# Side chains at the interface of a FabZ minibinder

The starting design was a 71-residue minibinder directed at FabZ, the 3-hydroxyacyl-[acyl-carrier-protein] dehydratase of Chlamydia trachomatis serovar L2.

Target sequence: MNEKPVLGIQDIQNLLPHRYPFLLVDKILSYDLNTRSVVAQKNVTINEPFFAGHFPGAPIMPGVLILEALAQAAGVLLGIILENDRDKKIALFLGIQKAKFRQPVKPGDVLTLKAEFSLISAKGGKAFAQAFVGSQVVAEGELSFVLVKKESI

Starting design: QSREEKILEWMERKEELAKKLLESGDFNAPGDPDADKPKRIVKYIQRDANGNIPYGMVFYVNADEDTDDDQ

Predicted complex (target, then binder):
């Protein structure tokens, strides 16, 4: 029996403004409002538009896009937390610290995207995030978010 | 408008917004230990074999951060 996702793609699209080809989260496997954490999944396929240039003959997912996927997973959690203000605000991923890229990510890999916020407020948040292929950490970093009004972008 | 033009316009708008937030003191969440650290911008643009930009990003890091291994 296959595991059911907590949030599917339509739920994610109601929480994030991102769309193809910029939306990089396929489903939310779990989230916990008490620990301020989220676990998401992205299937990495040969059809990803970023493989067109990275690299000819050797498709490797750009590390910065793994971080973007982590930021989108964290943004889903922020969207859930914002509940009453969600229609007027979005989380904007603006900063990253301590980024590390440990293993290449290739077509056929399944990314598990984990994030946990150390700071959340009405103005933004900061999360530690790690991406996994199986049990291996492939990328990680500290992500900074600002909550802005939708009309500001 | 081409996809490339849309990506570049989005990157410019995000950079402009981030600069305004830095000037107003609203860039970092309250209590963020990095709030007082100077920032520098990092831009990522990927070009395919035809010179098109299928993806681009802009984000900020601490100005003194070692981009190699953060050591």
């Amino acid at each position: 029996m296959n595991e059911k996702p907590v949030l599917g793609i339509q739920d994610i699209q109601n929480l994030l403004p991102h769309r193809y080809p910029f939306l990089l989260v396929d489903k939310i496997l779990s989230y916990d409002l008490n620990t301020r954490s989220v676990v998401a999944q992205k299937n990495v396929t040969i059809n990803e538009p970023f493989f067109a240039g990275h690299f000819p003959g050797a498709p490797i997912m750009p590390g910065v896009l793994i971080l973007e996927a982590l930021a989108q997973a964290a943004g889903v959690l922020l969207g859930i937390i914002l509940e009453n203000d969600r229609d007027k605000k979005i989380a904007l991923f603006l900063g990253i610290q301590k980024a590390k890229f440990r293993q290449p990510v290739k077509p056929g890999d399944v990314l598990t995207l984990k994030a946990e916020f150390s700071l959340i407020s009405a103005k933004g948040g900061k999360a530690f995030a790690q991406a996994f292929v199986g049990s291996q950490v492939v990328a990680e970093g500290e992500l900074s978010f600002v909550l802005v009004k939708k009309e500001s972008i | 408008q081409s996809r490339e033009e849309k990506i570049l316009e989005w990157m410019e708008r995000k950079e402009e917004l981030a600069k305004k937030l830095l000037e107003s003191g609203d860039f970092n969440a309250p209590g963020d230990p990095d709030a007082d650290k100077p920032k520098r911008i990092v831009k990522y643009i990927q070009r395919d074999a035809n010179g098109n930009i299928p993806y681009g990003m802009v984000f900020y890091v601490n100005a003194d951060e070692d981009t190699d291994d953060d050591q």

All structures and binding changes described here were predicted by computer, and none was observed experimentally.

The binder's first helix lay against target Leu92, Leu94 and Val146, and the following loop placed Asp26 and Asp32 beside target Lys123 and Lys126. Its two strands covered target Phe22, Phe50, Val64 and Leu65, with the second also hydrogen-bonded, backbone to backbone, to target Leu94 and Ile96. Beyond that strand, binder Glu65 reached target Gln97 and Lys98.

Each mutant was made from and compared with the reference, meaning the best design up to that point.

## 1. L17I and G31L

Together, L17I and G31L gave a poorer predicted binder, so the starting design remained the reference. Leu17 in the binder's helix had rested against target Leu92, while Gly31 in its loop only grazed target Leu119. The mutant could not be placed reliably on FabZ, so its contacts offered no explanation.

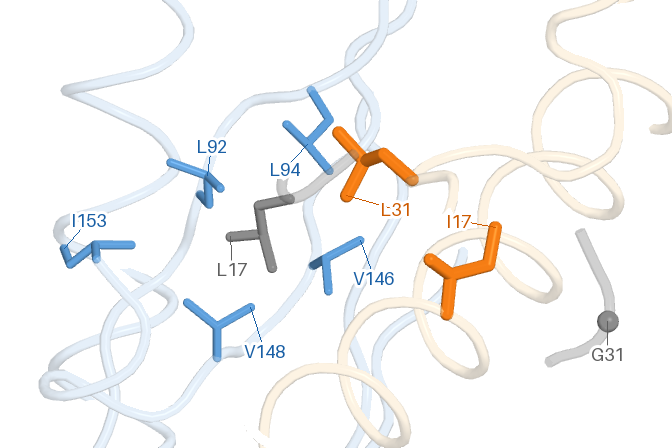
L17I and G31L laid onto the earlier design's pose, with old side chains in gray, new ones in orange, and target residues including Leu92, Leu94 and Val146 in blue. These views use one predicted model apiece and draw its polar contacts as dashes; only those that persist from model to model count as bonds in the text.

## 2. A29L and D70L

The mutant carrying A29L and D70L came out ahead in the prediction and became the reference. At binder loop position 29, leucine kept alanine's contacts with target Gly124 and Gly125 and added Leu119 and Lys123. In the binder's tail, Asp70 had lacked a stable partner, whereas Leu70 met target Phe101 and formed a backbone hydrogen bond with target Val64. Added nonpolar contact plausibly helped, although neither mutation was tested alone.

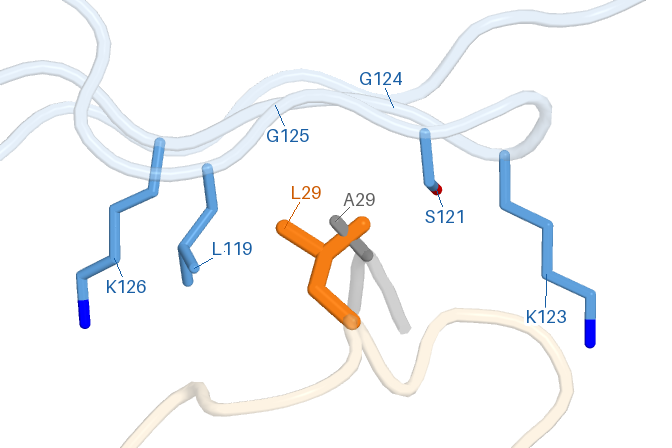
A29L beside target Leu119, Lys123, Gly124 and Gly125.

## 3. Y60I

Predicted affinity increased with Y60I, which was carried forward. This position on the binder's second strand kept its backbone bonds to target Leu94 and Ile96 but lost tyrosine's packing against Leu94 and Gly95. Nearby, binder Phe59 gained contact with target Phe93, and binder Asn62 hydrogen-bonded to target Gln97. Beta-branched residues such as isoleucine favor strands, so the benefit may have come from a steadier backbone.

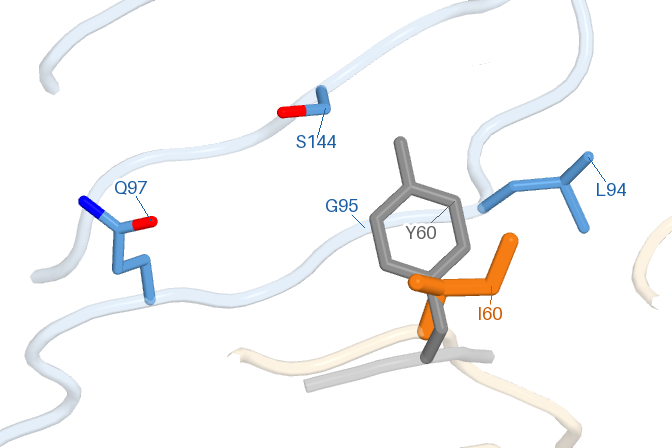
Y60I with target Leu94, Gly95, Gln97 and Ser144.

## 4. F27G

F27G came out behind in the prediction and was dropped. Phe27 in the binder's loop had spread across target Leu94, Gly95, Ser144 and Val146, whereas glycine merely brushed Val146. Removing the ring probably uncovered this patch of sheet and loosened the loop.

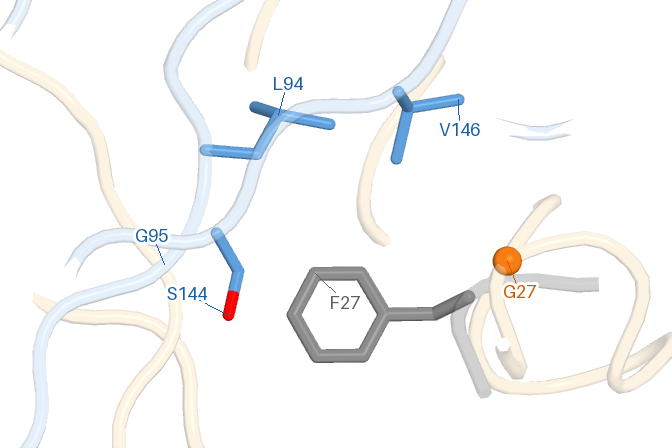
F27G with target Leu94, Gly95, Ser144 and Val146.

## 5. Q46I

Q46I produced a better predicted binder and entered the reference. By this stage, Gln46 on the binder's first strand made only glancing contact with target Ala52, His54 and Pro62. Isoleucine settled against target Phe50, Pro62 and Leu65, a hydrophobic group that likely suited it better than it did a polar amide.

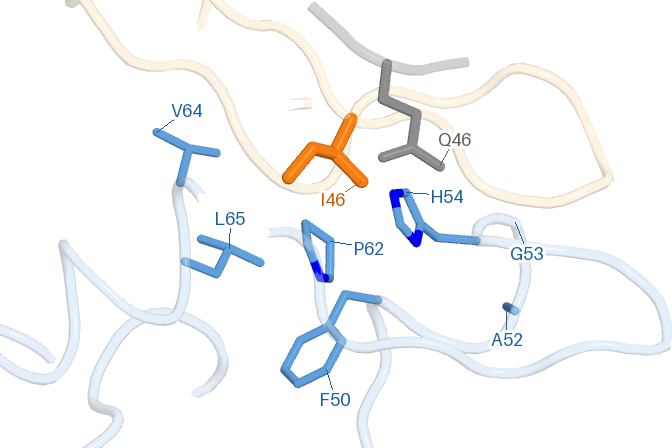
Q46I among target Phe50, His54, Pro62 and Leu65.

## 6. D34Y and L70Y

With D34Y and L70Y, predicted affinity increased, and both were kept. Binder Asp34 had formed a salt bridge with target Lys126 but sat near the negative charge of target Glu142. Tyrosine exchanged these interactions for contact with target Gln97, Lys98 and Glu142.

Binder Tyr70 retained leucine's contacts with target Val64, Leu67, Ile96 and Phe101, adding Ala99 and a backbone bond to Gly63. Relief of repulsion, fuller packing or both could explain the gain.

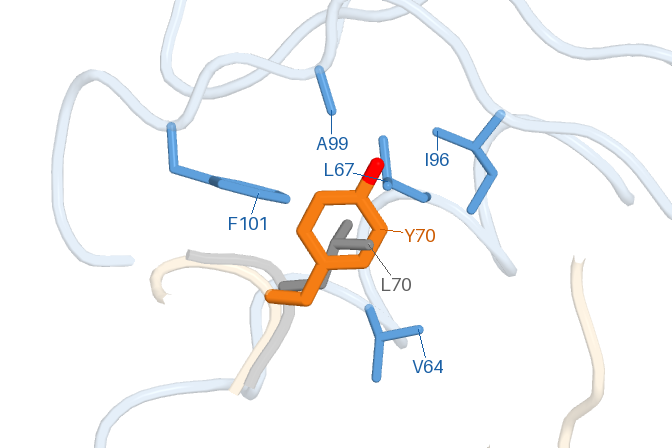
L70Y with target Val64, Leu67, Ile96, Ala99 and Phe101.

## 7. D32E and Y55Q

Combining D32E with Y55Q gave a far poorer predicted binder, and the reference stood. Binder Glu32 preserved the salt bridge to target Lys126. On the binder's second strand, Tyr55 had hydrogen-bonded to the backbone of target Pro21 and nestled among Pro21, Phe22, Pro49, Phe50 and Leu65, but glutamine retained only Phe22. Loss of the ring was the likelier cause, though a cost from the longer acid could not be excluded.

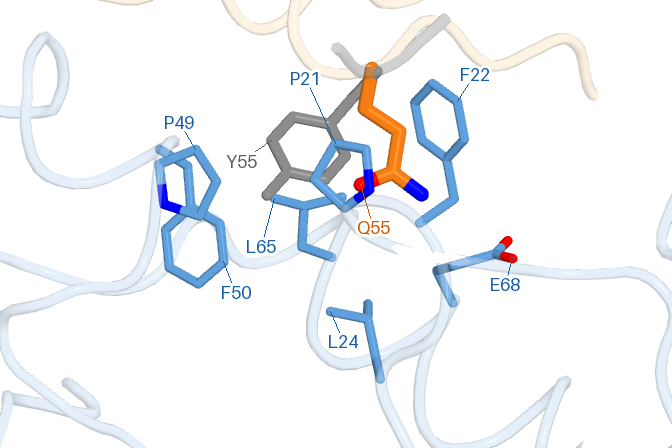
Y55Q with target Pro21, Phe22, Pro49, Phe50 and Leu65.

## 8. L29W

Predicted affinity decreased with L29W, so leucine stayed. Tryptophan still met target Leu119, Lys123 and Gly124, but traded Gly125 for Lys126, while binder Asp32 lost its packing against that lysine. The bulky ring may have crowded the neighboring charge pair.

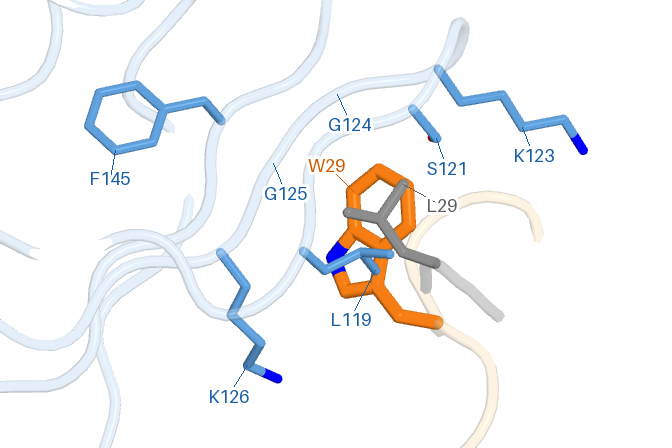
L29W beside target Leu119, Lys123, Gly124, Gly125 and Lys126.

## 9. L21M

L21M left predicted affinity about the same and was not adopted. Either side chain reached from the binder's helix to target Val146, suggesting that this site accepted nonpolar residues of similar size.

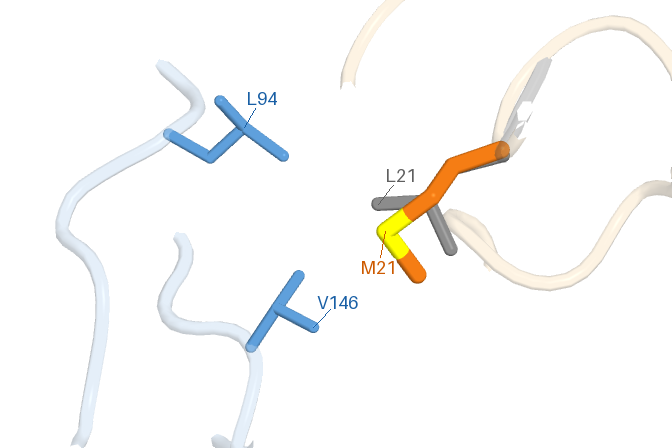
L21M with target Leu94 and Val146.

## 10. Y34D and F59A

The pair Y34D and F59A came out behind in the prediction and was discarded. Restoring binder Asp34 recovered the salt bridge to target Lys126, but sacrificed tyrosine's packing and again put an acid near target Glu142. Phe59 on the binder's second strand had contacted target Val64, Phe93, Leu94 and Ile96, of which alanine reached only Ile96. Either mutation could have contributed.

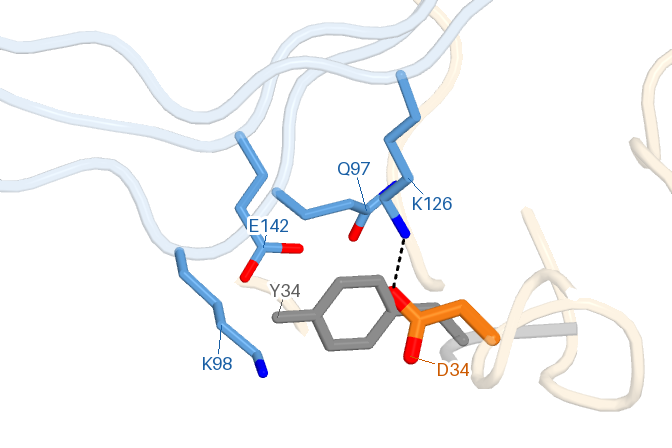
Y34D with target Gln97, Lys98, Lys126 and Glu142.

## 11. P54R

P54R finished roughly level in the prediction, leaving the reference unchanged. Pro54 in a binder loop had only skimmed target Pro21 and Pro49, and arginine found no lasting partner. The interface apparently depended little on this side chain.

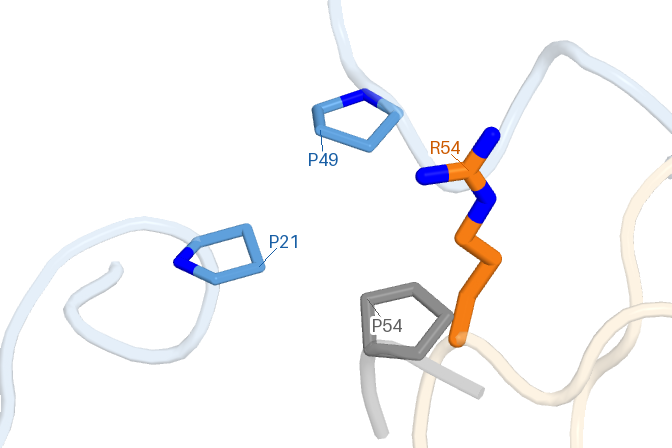
P54R near target Pro21 and Pro49.

## 12. D32P

Predicted affinity decreased sharply with D32P, which was rejected. Binder Asp32 had lain against target Lys126 in a salt bridge, whereas proline made no persistent contact with FabZ. This suggested that the charge pair mattered, although proline's rigid backbone might also have distorted the loop.

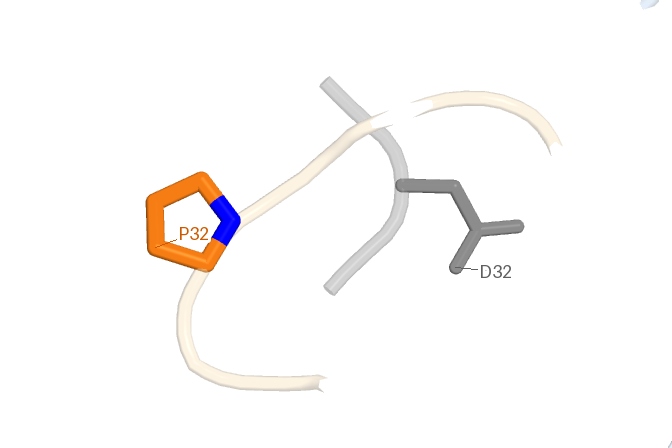
D32P, with the old binder laid onto the new pose.

## 13. F27N and Y55A

The mutant with F27N and Y55A came out far behind in the prediction and was set aside. Binder Asn27 held none of phenylalanine's contacts around target Leu94 and Val146. Binder Ala55 kept only target Leu65, losing the rest of tyrosine's packing and its hydrogen bond. Both losses fitted the earlier results at these positions, but their shares could not be separated.

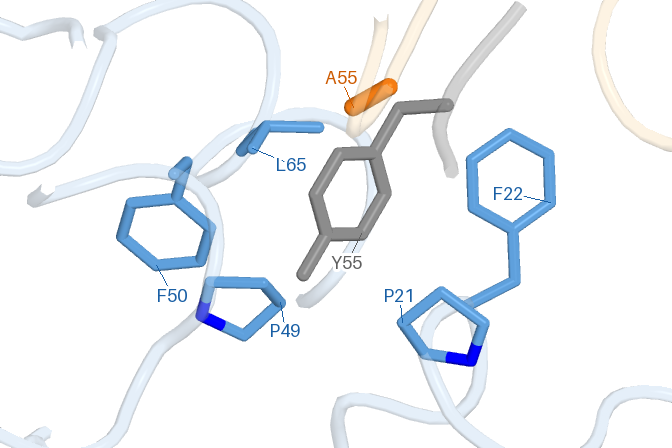
Y55A with target Pro21, Phe22, Pro49, Phe50 and Leu65.

## 14. E65D and Y70D

E65D with Y70D made a poorer predicted binder, and neither was retained. Binder Asp65 still bonded to the backbone of target Lys98 but no longer reached Gln97 or Ala99. Binder Asp70 made a backbone hydrogen bond to target His54 while giving up the site around Val64, Leu67 and Phe101. A carboxylate is costly to bury, which may explain its departure, though the shorter reach at position 65 could also have mattered.

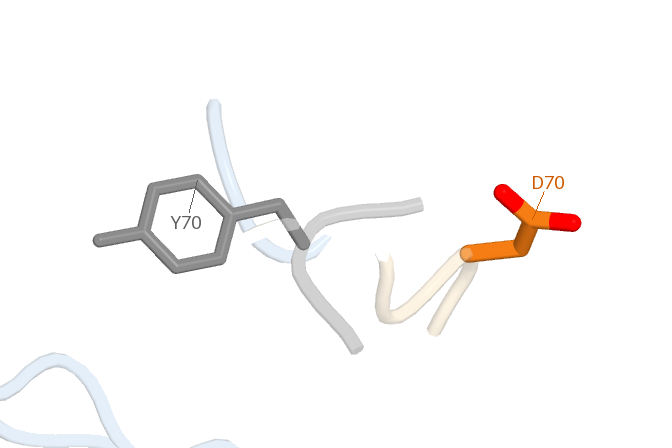
Y70D, with the old binder superimposed on the new pose.

## 15. D32S and Y70F

With D32S and Y70F, predicted affinity decreased steeply, and the reference was kept. Binder Phe70 reproduced tyrosine's packing and backbone bonds, whereas binder Ser32 lost the salt bridge and scarcely reached target Lys126. Taken with D32P, this pointed to the missing charge, although the effect of removing tyrosine's hydroxyl was not isolated.

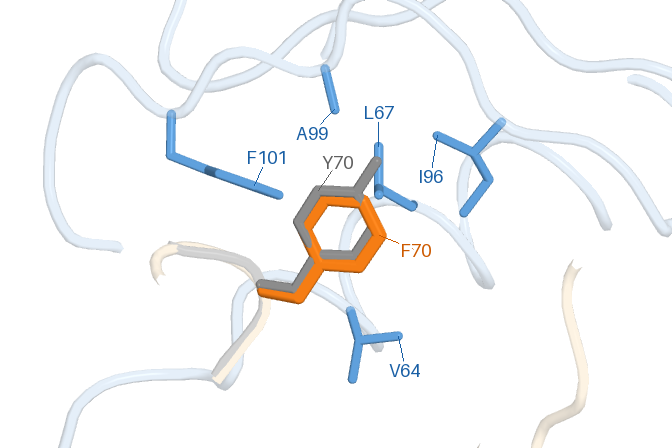
Y70F among target Val64, Leu67, Ile96, Ala99 and Phe101.

## 16. E65V

E65V was a poorer predicted binder, so glutamate remained. Binder Glu65 had leaned on target Gln97 and hydrogen-bonded to the backbone of Lys98 and Ala99. Valine kept only a faint contact with Gln97, and its short side chain, unable to form hydrogen bonds, probably accounted for the decline.

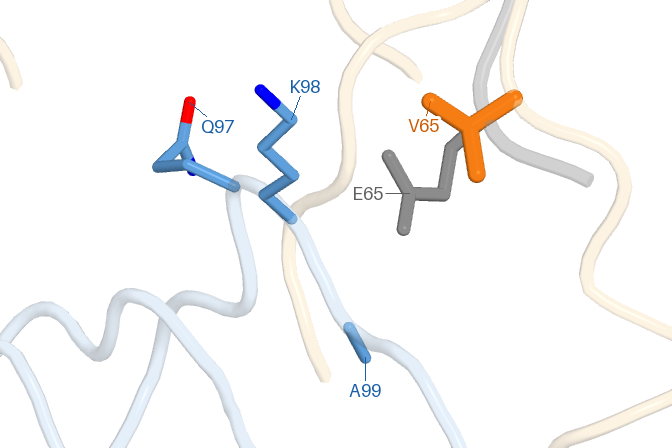
E65V beside target Gln97, Lys98 and Ala99.

## 17. D26Q

Predicted affinity was essentially unchanged by D26Q, and the reference stayed in place. Asp26 in the binder's loop had formed a salt bridge with target Lys123, while glutamine had no consistent partner. That bridge seemed to contribute little, as often happens when water competes for surface charges.

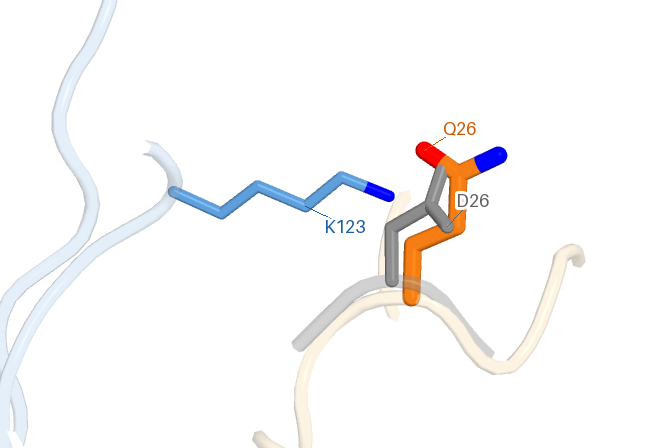
D26Q with target Lys123.

## The final design and what FabZ favored

The best design was mutant 6, which differed from the start by A29L, D34Y, Q46I, Y60I and D70Y. It was a far better predicted binder than the starting design, and its interface was modelled with confidence.

Final design: QSREEKILEWMERKEELAKKLLESGDFNLPGDPYADKPKRIVKYIIRDANGNIPYGMVFIVNADEDTDDYQ

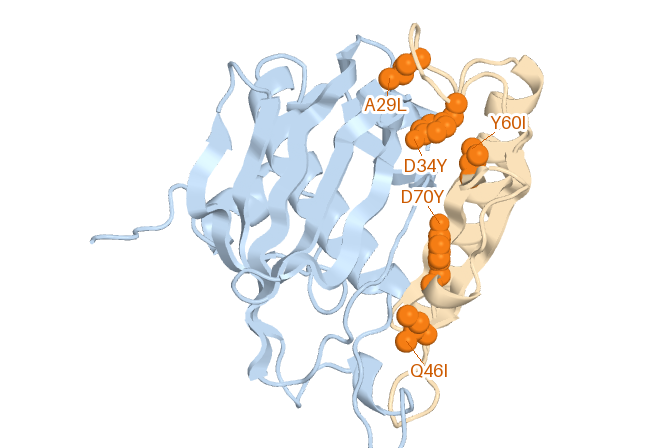
The whole final complex, with FabZ in pale blue, the binder in pale orange and side chains that differ from the start as orange spheres.

The predictions favored broad hydrophobic coverage around a strand paired with target Leu94 and Ile96. Single mutations supported isoleucine at binder position 60 in that strand, isoleucine at 46 facing target Phe50 and Leu65, and phenylalanine at 27 over the target's sheet. Leucine suited binder position 29 better than tryptophan. Paired mutations suggested, less directly, aromatic side chains at binder positions 34, 55, 59 and 70.

The favored polar residues were an acid at binder position 32, opposite target Lys126, and glutamate at 65, reaching the backbone of target Lys98 and Ala99. Binder positions 21, 26 and 54 tolerated the substitutions tried. The predictions argued against stripping away the interface rings, adding excess bulk at 29 or removing the acids at 32 and 65, and probably also against placing negative charge beside target Glu142 or in the hydrophobic site around target Phe101.